Engineer: This site on the Azospirillum excisionase mixes charged helical side chains with greasy patches and exposed backbone. How does an antibody Fv satisfy all of them?

The target: MHSQSHPICVTIKDAVKMIGVGNTKFHELLNSGEIEAVKSGRQTLVLTSSLHKYVENLPRRPIKG

The starting design: VH: QVQLVQSGAEVKKPGSSVKVSCKASGGTIRYGHVSWVRQAPGQGLEWMGWINPEFRTTNYAQKFQGRVIITADESSNTAYMELNSLKSEDTAVYYCAKQFLVIVTSFIGKLNDYLEIWGQGTMVTVSS VL: DIVLTQTPLSLPVSLGDQASISCRSSQSLVDSDGDNDLHWYLQKPGQSPKLLIYKASNRESGVPDRFSGSGSGTDFTLKISRVEAEDLGVYFCSQTADPLTITFGAGTKLELK

Predicted complex (target, then binder):
Amino acid sequence: MHSQSHPICVTIKDAVKMIGVGNTKFHELLNSGEIEAVKSGRQTLVLTSSLHKYVENLPRRPIKG
Amino acid sequence: QVQLVQSGAEVKKPGSSVKVSCKASGGTIRYGHVSWVRQAPGQGLEWMGWINPEFRTTNYAQKFQGRVIITADESSNTAYMELNSLKSEDTAVYYCAKQFLVIVTSFIGKLNDYLEIWGQGTMVTVSS
Amino acid sequence: DIVLTQTPLSLPVSLGDQASISCRSSQSLVDSDGDNDLHWYLQKPGQSPKLLIYKASNRESGVPDRFSGSGSGTDFTLKISRVEAEDLGVYFCSQTADPLTITFGAGTKLELK
């Protein structure tokens, strides 16, 4: 029986690439608390759940009538 | 283990669009990125863009902004690249390639941003 | 924009020769994790590109140990200690240090004299 683990955390570098916002915007999102990170030792790790919450709360593309 | 199989060759007229598919087997496309790279005859490799299917986020090379649309359908485990307003200089082989999100520990992931597995390529010929 | 410059563009060899290919970047390719985000691909005639070396010096699974990558920052080298017939083709370097883009060098064609 195979099980797949989904990561709870990624580094900032990888989070930036996964959601495609660039370094400057990403650090703004961290500083505002819109994206959450934790410390594990000296590492800063981004919670993947907060990436999902951020993306899910972005404005939807309008459907033109 | 993971394999990418692309749709067949296409012949298109200028001004039309093409949509190339890239079906994965042996693993899901959901995690990490699927990139599209093209190669005109006798030329080098040109990255077009990627999609992260998990987040439905895309990034496109500036050259293709406004003409390329990259999508993914997780239920069919297939990524797509659509190129609009075709010109003769769009004649090329189009490749999809996979960048994997791997687990480093039980809770930490790492995105391997190099193109580890490539599809077989799809020749698109644009001629009047 | 990160520009990769490969030299030479054509490298004629005899089988058994040592071959060396250079890739120079317009910007440092060291990422925030300390890795060099420079990768090497081989495209054999009529085939898709295949990953050879990732992160400057790590061989992909199944790549023979006659291939080695080295360098850091802006200057990178791929070496083949003894060229075999299956090594012929076009070698591309590629960067992923830019968070939003991937770019490739122009390629180096390894071919028989």
């Amino acid at each position: 029986m195979h099980s797949q683990s989904h990561p709870i955390c990624v580094t900032i570098k990888d989070a930036v690439k996964m959601i495609g916002v660039g370094n400057t915007k990403f650090h703004e999102l961290l500083n505002s608390g819109e994206i959450e990170a934790v410390k594990s030792g000296r590492q800063t790790l981004v919670l993947t759940s907060s990436l999902h919450k951020y993306v899910e709360n972005l404005p939807r593309r309008p459907i033109k009538g | 283990q993971v394999q990418l199989v692309q749709s067949g060759a296409e012949v298109k007229k200028p001004g039309s669009s093409v949509k190339v598919s890239c079906k994965a087997s042996g693993g899901t496309i959901r995690y990490g990125h699927v990139s599209w790279v093209r190669q005109a005859p006798g030329q080098g490799l040109e990255w077009m863009g990627w999609i992260n299917p998990e987040f439905r986020t895309t990034n496109y090379a500036q050259k293709f902004q406004g003409r390329v649309i990259i999508t993914a359908d997780e239920s069919s485990n297939t990524a797509y690249m659509e190129l609009n307003s075709l010109k003769s200089e769009d004649t090329a082989v189009y490749y999809c390639a996979k960048q994997f999100l791997v687990i480093v520990t039980s809770f930490i992931g790492k995105l391997n941003d190099y193109l580890e597995i490539w599809g077989q390529g799809t020749m698109v010929t644009v001629s009047s | 924009d990160i520009v990769l410059t490969q030299t030479p563009l054509s490298l004629p060899v005899s089988l058994g020769d040592q071959a060396s290919i250079s890739c120079r970047s317009s910007q440092s390719l060291v990422d925030s994790d300390g890795d060099n985000d420079l990768h090497w691909y081989l495209q054999k005639p009529g085939q898709s590109p295949k990953l050879l070396i990732y992160k400057a010096s790590n061989r992909e699974s199944g790549v023979p140990d006659r291939f080695s990558g080295s360098g850091s920052g802006t200057d990178f080298t791929l070496k083949i200690s003894r060229v075999e017939a299956e090594d012929l083709g076009v070698y591309f370097c590629s960067q992923t240090a830019d968070p939003l883009t991937i770019t490739f060098g122009a390629g180096t064609k390894l071919e028989l004299k």

Analyst: All structures and binding effects here are model predictions, not laboratory measurements. H: and L: mark the binder's heavy and light chains, each numbered sequentially; unprefixed residues are the target's.

Engineer: With phenylalanine in place of H:Leu101, arginine in place of H:Ser106, histidine in place of L:Ser32 and asparagine in place of L:Asp37, is the complex more or less stable?

Analyst: Less stable, as predicted. The phenylalanine reaches beyond Pro7 to Val10 and Met18, but the other three make no steady contact, and H:Leu111 loses its hold on Asp14. No single mutation can be blamed.

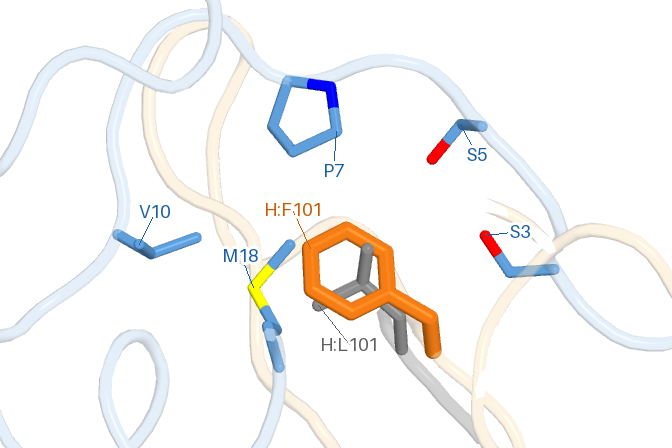
Phenylalanine in place of H:Leu101 near Pro7, Val10 and Met18, with the old side chain gray, the new orange and target residues blue. Throughout, dashed lines are the polar contacts of just the one model drawn; some don't hold up in repeat predictions, and the text doesn't count them.

Engineer: Where does serine in place of H:Lys110 land against the working design?

Analyst: On par, in the model. It removes a positive charge near Lys13 but only grazes Asp14, so that repulsion apparently costs little. The lysine stays.

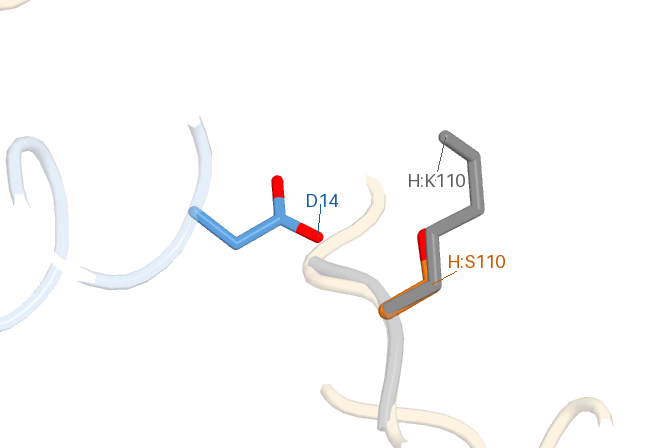
Serine in place of H:Lys110, with Asp14.

Engineer: What follows from histidine in place of H:Phe55?

Analyst: Decline, the model predicts. This CDR-H2 phenylalanine rests against Met18, Ile19, Leu51 and His52. Histidine keeps those contacts and adds Val55, but its polar ring probably suits the greasy patch less well. Neighboring H:Glu54 also loses its hydrogen bond to His52.

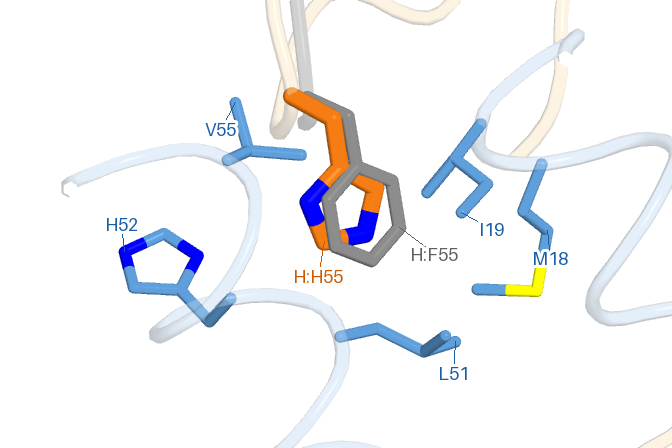
Histidine in place of H:Phe55, with Met18, Ile19, Leu51 and His52.

Engineer: Are valine in place of H:Phe55 and isoleucine in place of H:Leu101 worth keeping?

Analyst: No, predicted binding drops sharply. The model cannot place the binder reliably. Valine may be too short for the phenylalanine's patch, though the isoleucine could contribute.

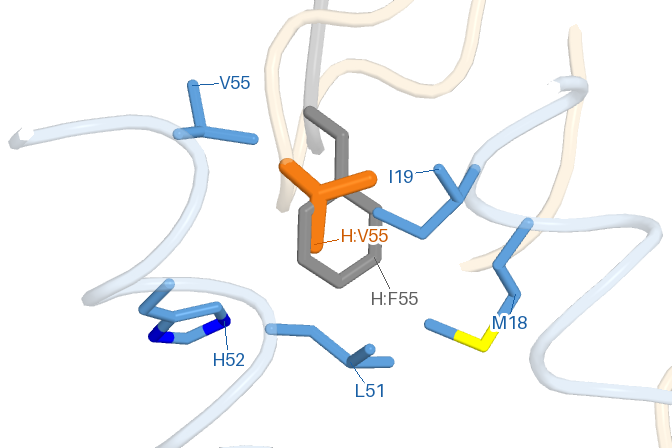
Valine in place of H:Phe55, with Met18, Ile19 and Leu51.

Engineer: What do tyrosine in place of H:His33 and serine in place of L:Asp31 do to binding?

Analyst: They are predicted to weaken it. Tyrosine, in CDR-H1, hydrogen-bonds to the backbone of Met18 as well as Lys17. Serine trades a salt bridge with Lys13 for a hydrogen bond, but L:Asp33 and L:Asp37 gain bridges there. The contacts don't explain the decline.

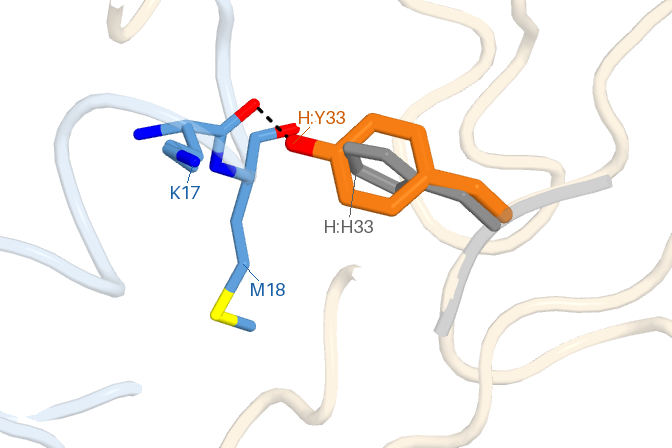
Tyrosine in place of H:His33, with Lys17 and Met18.

Engineer: Do tyrosine in place of H:Asn59 and alanine in place of H:Leu101 make a poorer binder?

Analyst: Yes, poorer by prediction. Tyrosine only brushes Gly20, as asparagine does, while alanine gives up the leucine's contact with Pro7. Lost hydrophobic packing is a plausible cause.

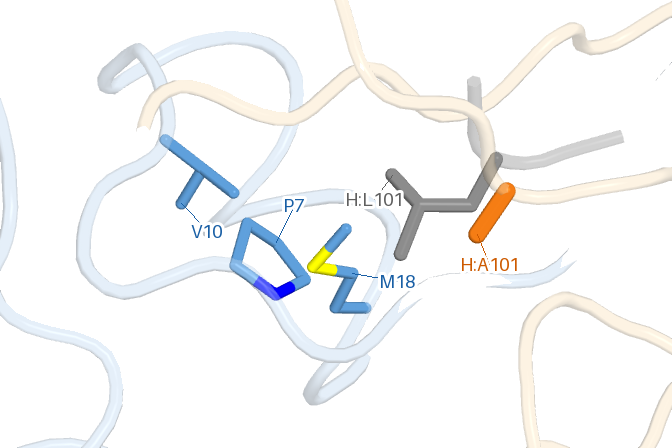
Alanine in place of H:Leu101, with Pro7, Val10 and Met18.

Engineer: How stable is the complex with leucine in place of H:Phe55, threonine in place of both H:Ser106 and H:Ile108, and tyrosine in place of H:Gly109?

Analyst: Less stable, in the model. The tyrosine keeps the backbone pairing with Cys9 and adds packing on Ile8, and H:Thr108 still meets Leu45. However, leucine misses Ile19, and hydrogen bonds to His6 and the Lys17 backbone disappear. Any of these losses may matter.

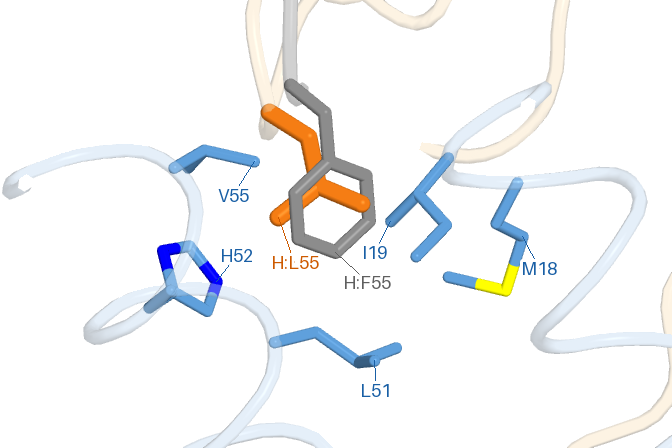
Leucine in place of H:Phe55, with Met18, Ile19, Leu51 and His52.

Engineer: Where does the variant with tyrosine in place of H:His33 and phenylalanine in place of H:Asp113 land?

Analyst: Far below the working design, with no dependable predicted pose. The CDR-H3 aspartate bridges Lys13 and Lys17, which phenylalanine cannot do. The earlier variant containing this tyrosine still docks, which casts suspicion on losing the acid.

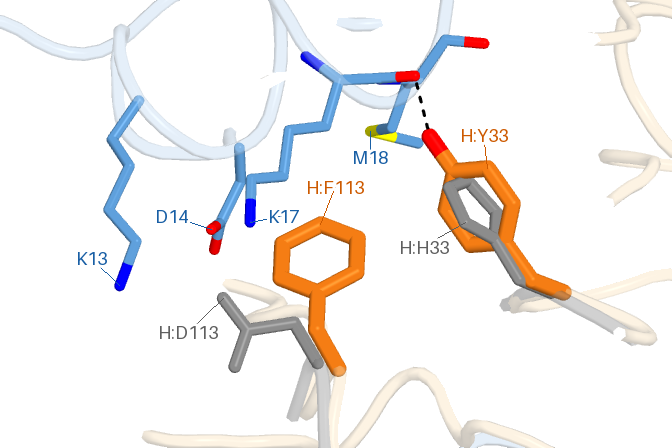
Tyrosine in place of H:His33 and phenylalanine in place of H:Asp113, with Lys13, Asp14 and Lys17.

Engineer: What is the binding consequence of tryptophan in place of H:Phe107?

Analyst: None to speak of, as computed. Packing on Cys9 goes, but the backbone hydrogen bonds to Ile8 and Cys9 persist, and either aromatic can presumably support those. Phenylalanine stays.

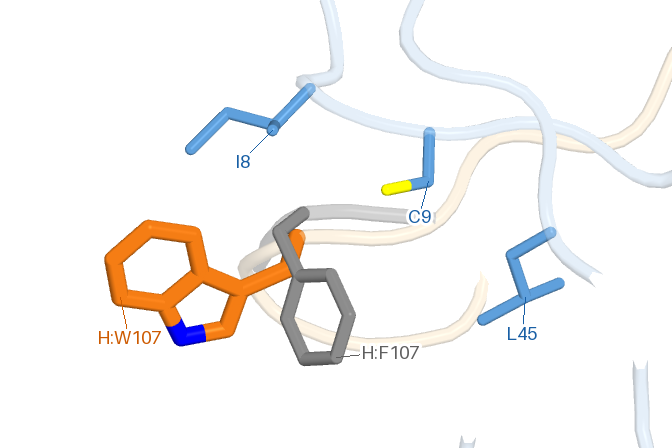
Tryptophan in place of H:Phe107, with Ile8 and Cys9.

Engineer: Is asparagine in place of H:His33 worth adopting?

Analyst: Yes, predicted binding improves, and this becomes the working design. The smaller amide keeps the hydrogen bond to the Lys17 backbone without pressing against that residue. H:Asn52 now meets Met18, and CDR-H3 picks up the target's N-terminus, so less bulk may let the loops settle closer.

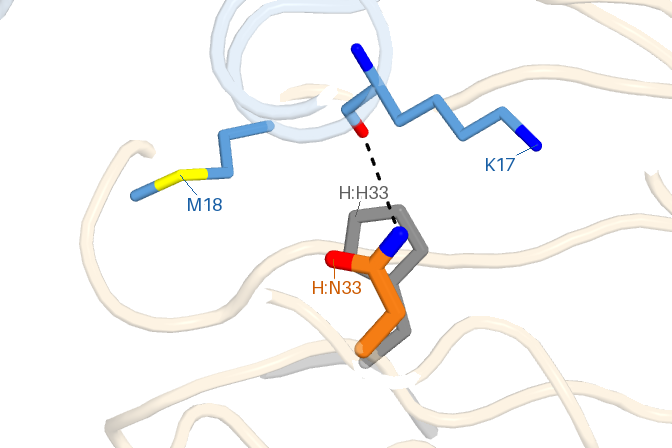
Asparagine in place of H:His33, with Lys17 and Met18.

Engineer: What does valine in place of L:Thr96 do?

Analyst: It weakens predicted binding. This CDR-L3 position keeps its backbone hydrogen bond to Lys17, and valine packs against the lysine while H:Asp113 stops doing so. Swapping a hydroxyl for a methyl may suit these charged surroundings poorly.

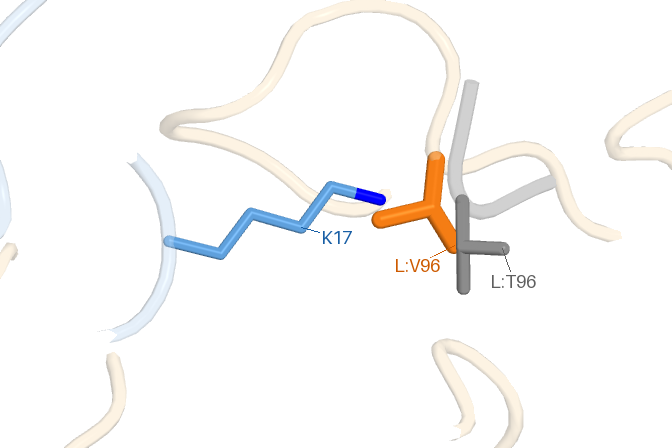
Valine in place of L:Thr96, with Lys17.

Engineer: Is the variant with valine in place of H:Ile108 and aspartate in place of L:Pro99 a poorer binder?

Analyst: No, it is predicted to be better, and both mutations carry forward. Valine retains the contact with Leu45. Where proline only skims the target, aspartate hydrogen-bonds to the Asn23 backbone. That bond may explain the gain, though neither mutation appears alone.

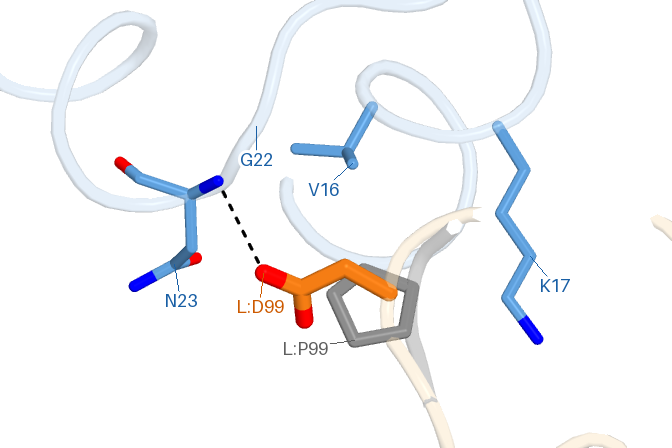
Aspartate in place of L:Pro99, with Val16, Lys17 and Asn23.

Engineer: What happens to stability with asparagine in place of H:Leu101, threonine in place of H:Leu111, tyrosine in place of L:Asp98 and proline in place of L:Asp99?

Analyst: Predicted stability falls steeply, leaving no trustworthy pose. The variant removes leucines that pack against Pro7, Asp14 and Lys17, along with the side chain bonding to Asn23. Their separate costs are unknown.

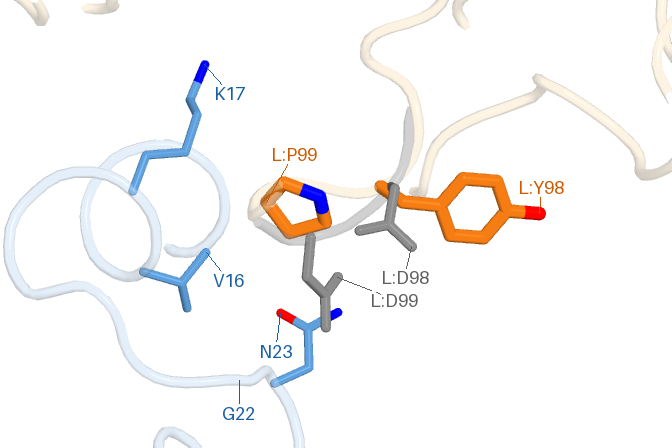
Proline in place of L:Asp99 and tyrosine in place of L:Asp98, with Lys17 and Asn23.

Engineer: Where do we land with aspartate in place of H:Phe100, serine in place of H:Thr105, alanine in place of H:Gly109 and proline in place of H:Leu115?

Analyst: Above the working design, by prediction, so all four stay. Alanine keeps the backbone pairing with Cys9. The others make no steady contact, and the phenylalanine's packing on His2 is gone. Yet H:Leu101 gains Met18, H:Phe107 gains Pro7, and H:Lys110 bridges to Asp14, suggesting a better-seated CDR-H3.

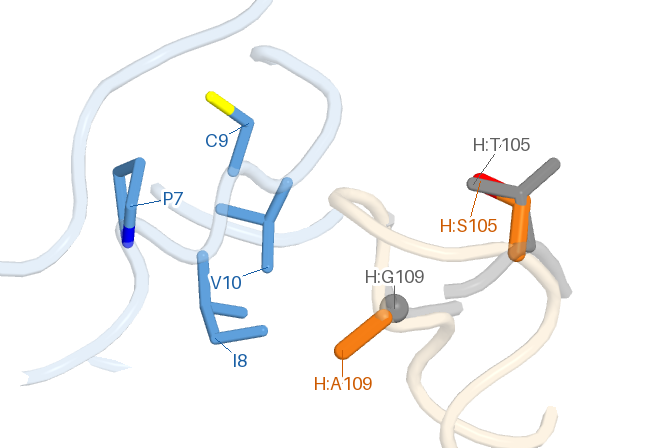
Alanine in place of H:Gly109 and serine in place of H:Thr105, with Pro7, Ile8 and Cys9.

Engineer: How would you sum up histidine in place of H:Glu54?

Analyst: A steep predicted decline. Glutamate packs against His52 and hydrogen-bonds to it, whereas histidine hardly reaches it. H:Phe107 also loses Pro7. The carboxylate probably anchors this edge of the interface.

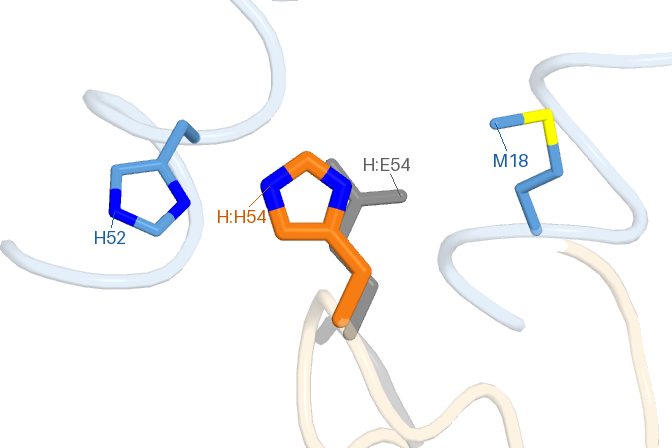
Histidine in place of H:Glu54, with Met18 and His52.

Engineer: Would you keep serine in place of H:Glu54, threonine in place of H:Phe55, phenylalanine in place of H:Thr57 and glutamate in place of L:Thr96?

Analyst: No, predicted binding is far weaker, and no convincing pose emerges. CDR-H2 gives up its His52 partner, its hydrophobic ring and the hydroxyl that bonds to the Met18 backbone, probably too much at once.

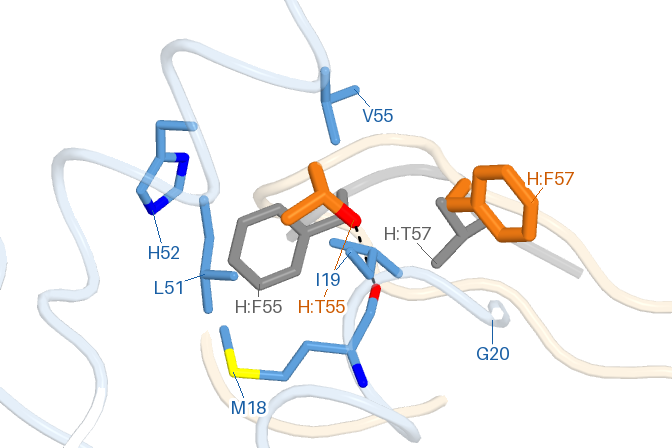
Threonine in place of H:Phe55 and phenylalanine in place of H:Thr57, with Met18, Ile19 and His52.

Engineer: Which design comes out best, and what does this target want?

Analyst: The one carrying H:Asn33, H:Asp100, H:Ser105, H:Val108, H:Ala109, H:Pro115 and L:Asp99. It is predicted to bind far better than the starting design, with a confidently modelled interface.

Its sequence: VH: QVQLVQSGAEVKKPGSSVKVSCKASGGTIRYGNVSWVRQAPGQGLEWMGWINPEFRTTNYAQKFQGRVIITADESSNTAYMELNSLKSEDTAVYYCAKQDLVIVSSFVAKLNDYPEIWGQGTMVTVSS VL: DIVLTQTPLSLPVSLGDQASISCRSSQSLVDSDGDNDLHWYLQKPGQSPKLLIYKASNRESGVPDRFSGSGSGTDFTLKISRVEAEDLGVYFCSQTADDLTITFGAGTKLELK

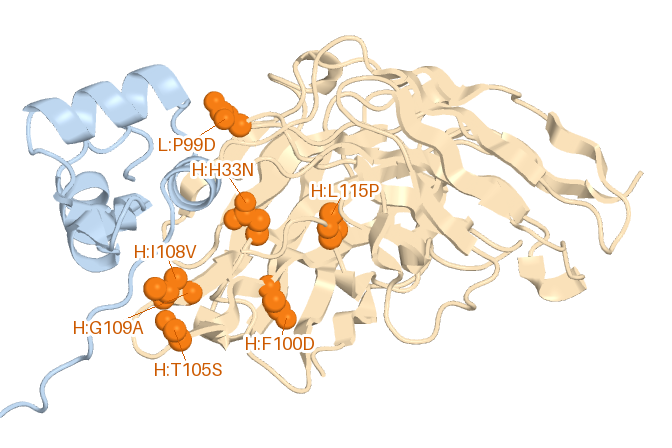
The final complex, target pale blue and binder pale orange, with side chains that differ from the start as orange spheres.

Analyst: The predictions favor a large hydrophobic ring at H:55 against Met18, Ile19 and Leu51, beside glutamate at H:54 for His52. They favor small polar side chains at H:33 and H:57 for the backbone of Lys17 and Met18, and aspartate at L:99 for that of Asn23. Acids at H:113, L:31 and L:37 meet Lys13, while CDR-H3 pairs its backbone with Cys9 and supplies leucines at H:101 and H:111.

The clearest things to avoid are histidine at H:54 or H:55 and valine at L:96. Combined mutations also argue, less firmly, against shrinking H:Phe55, adding bulk at H:33, or removing those leucines and acids.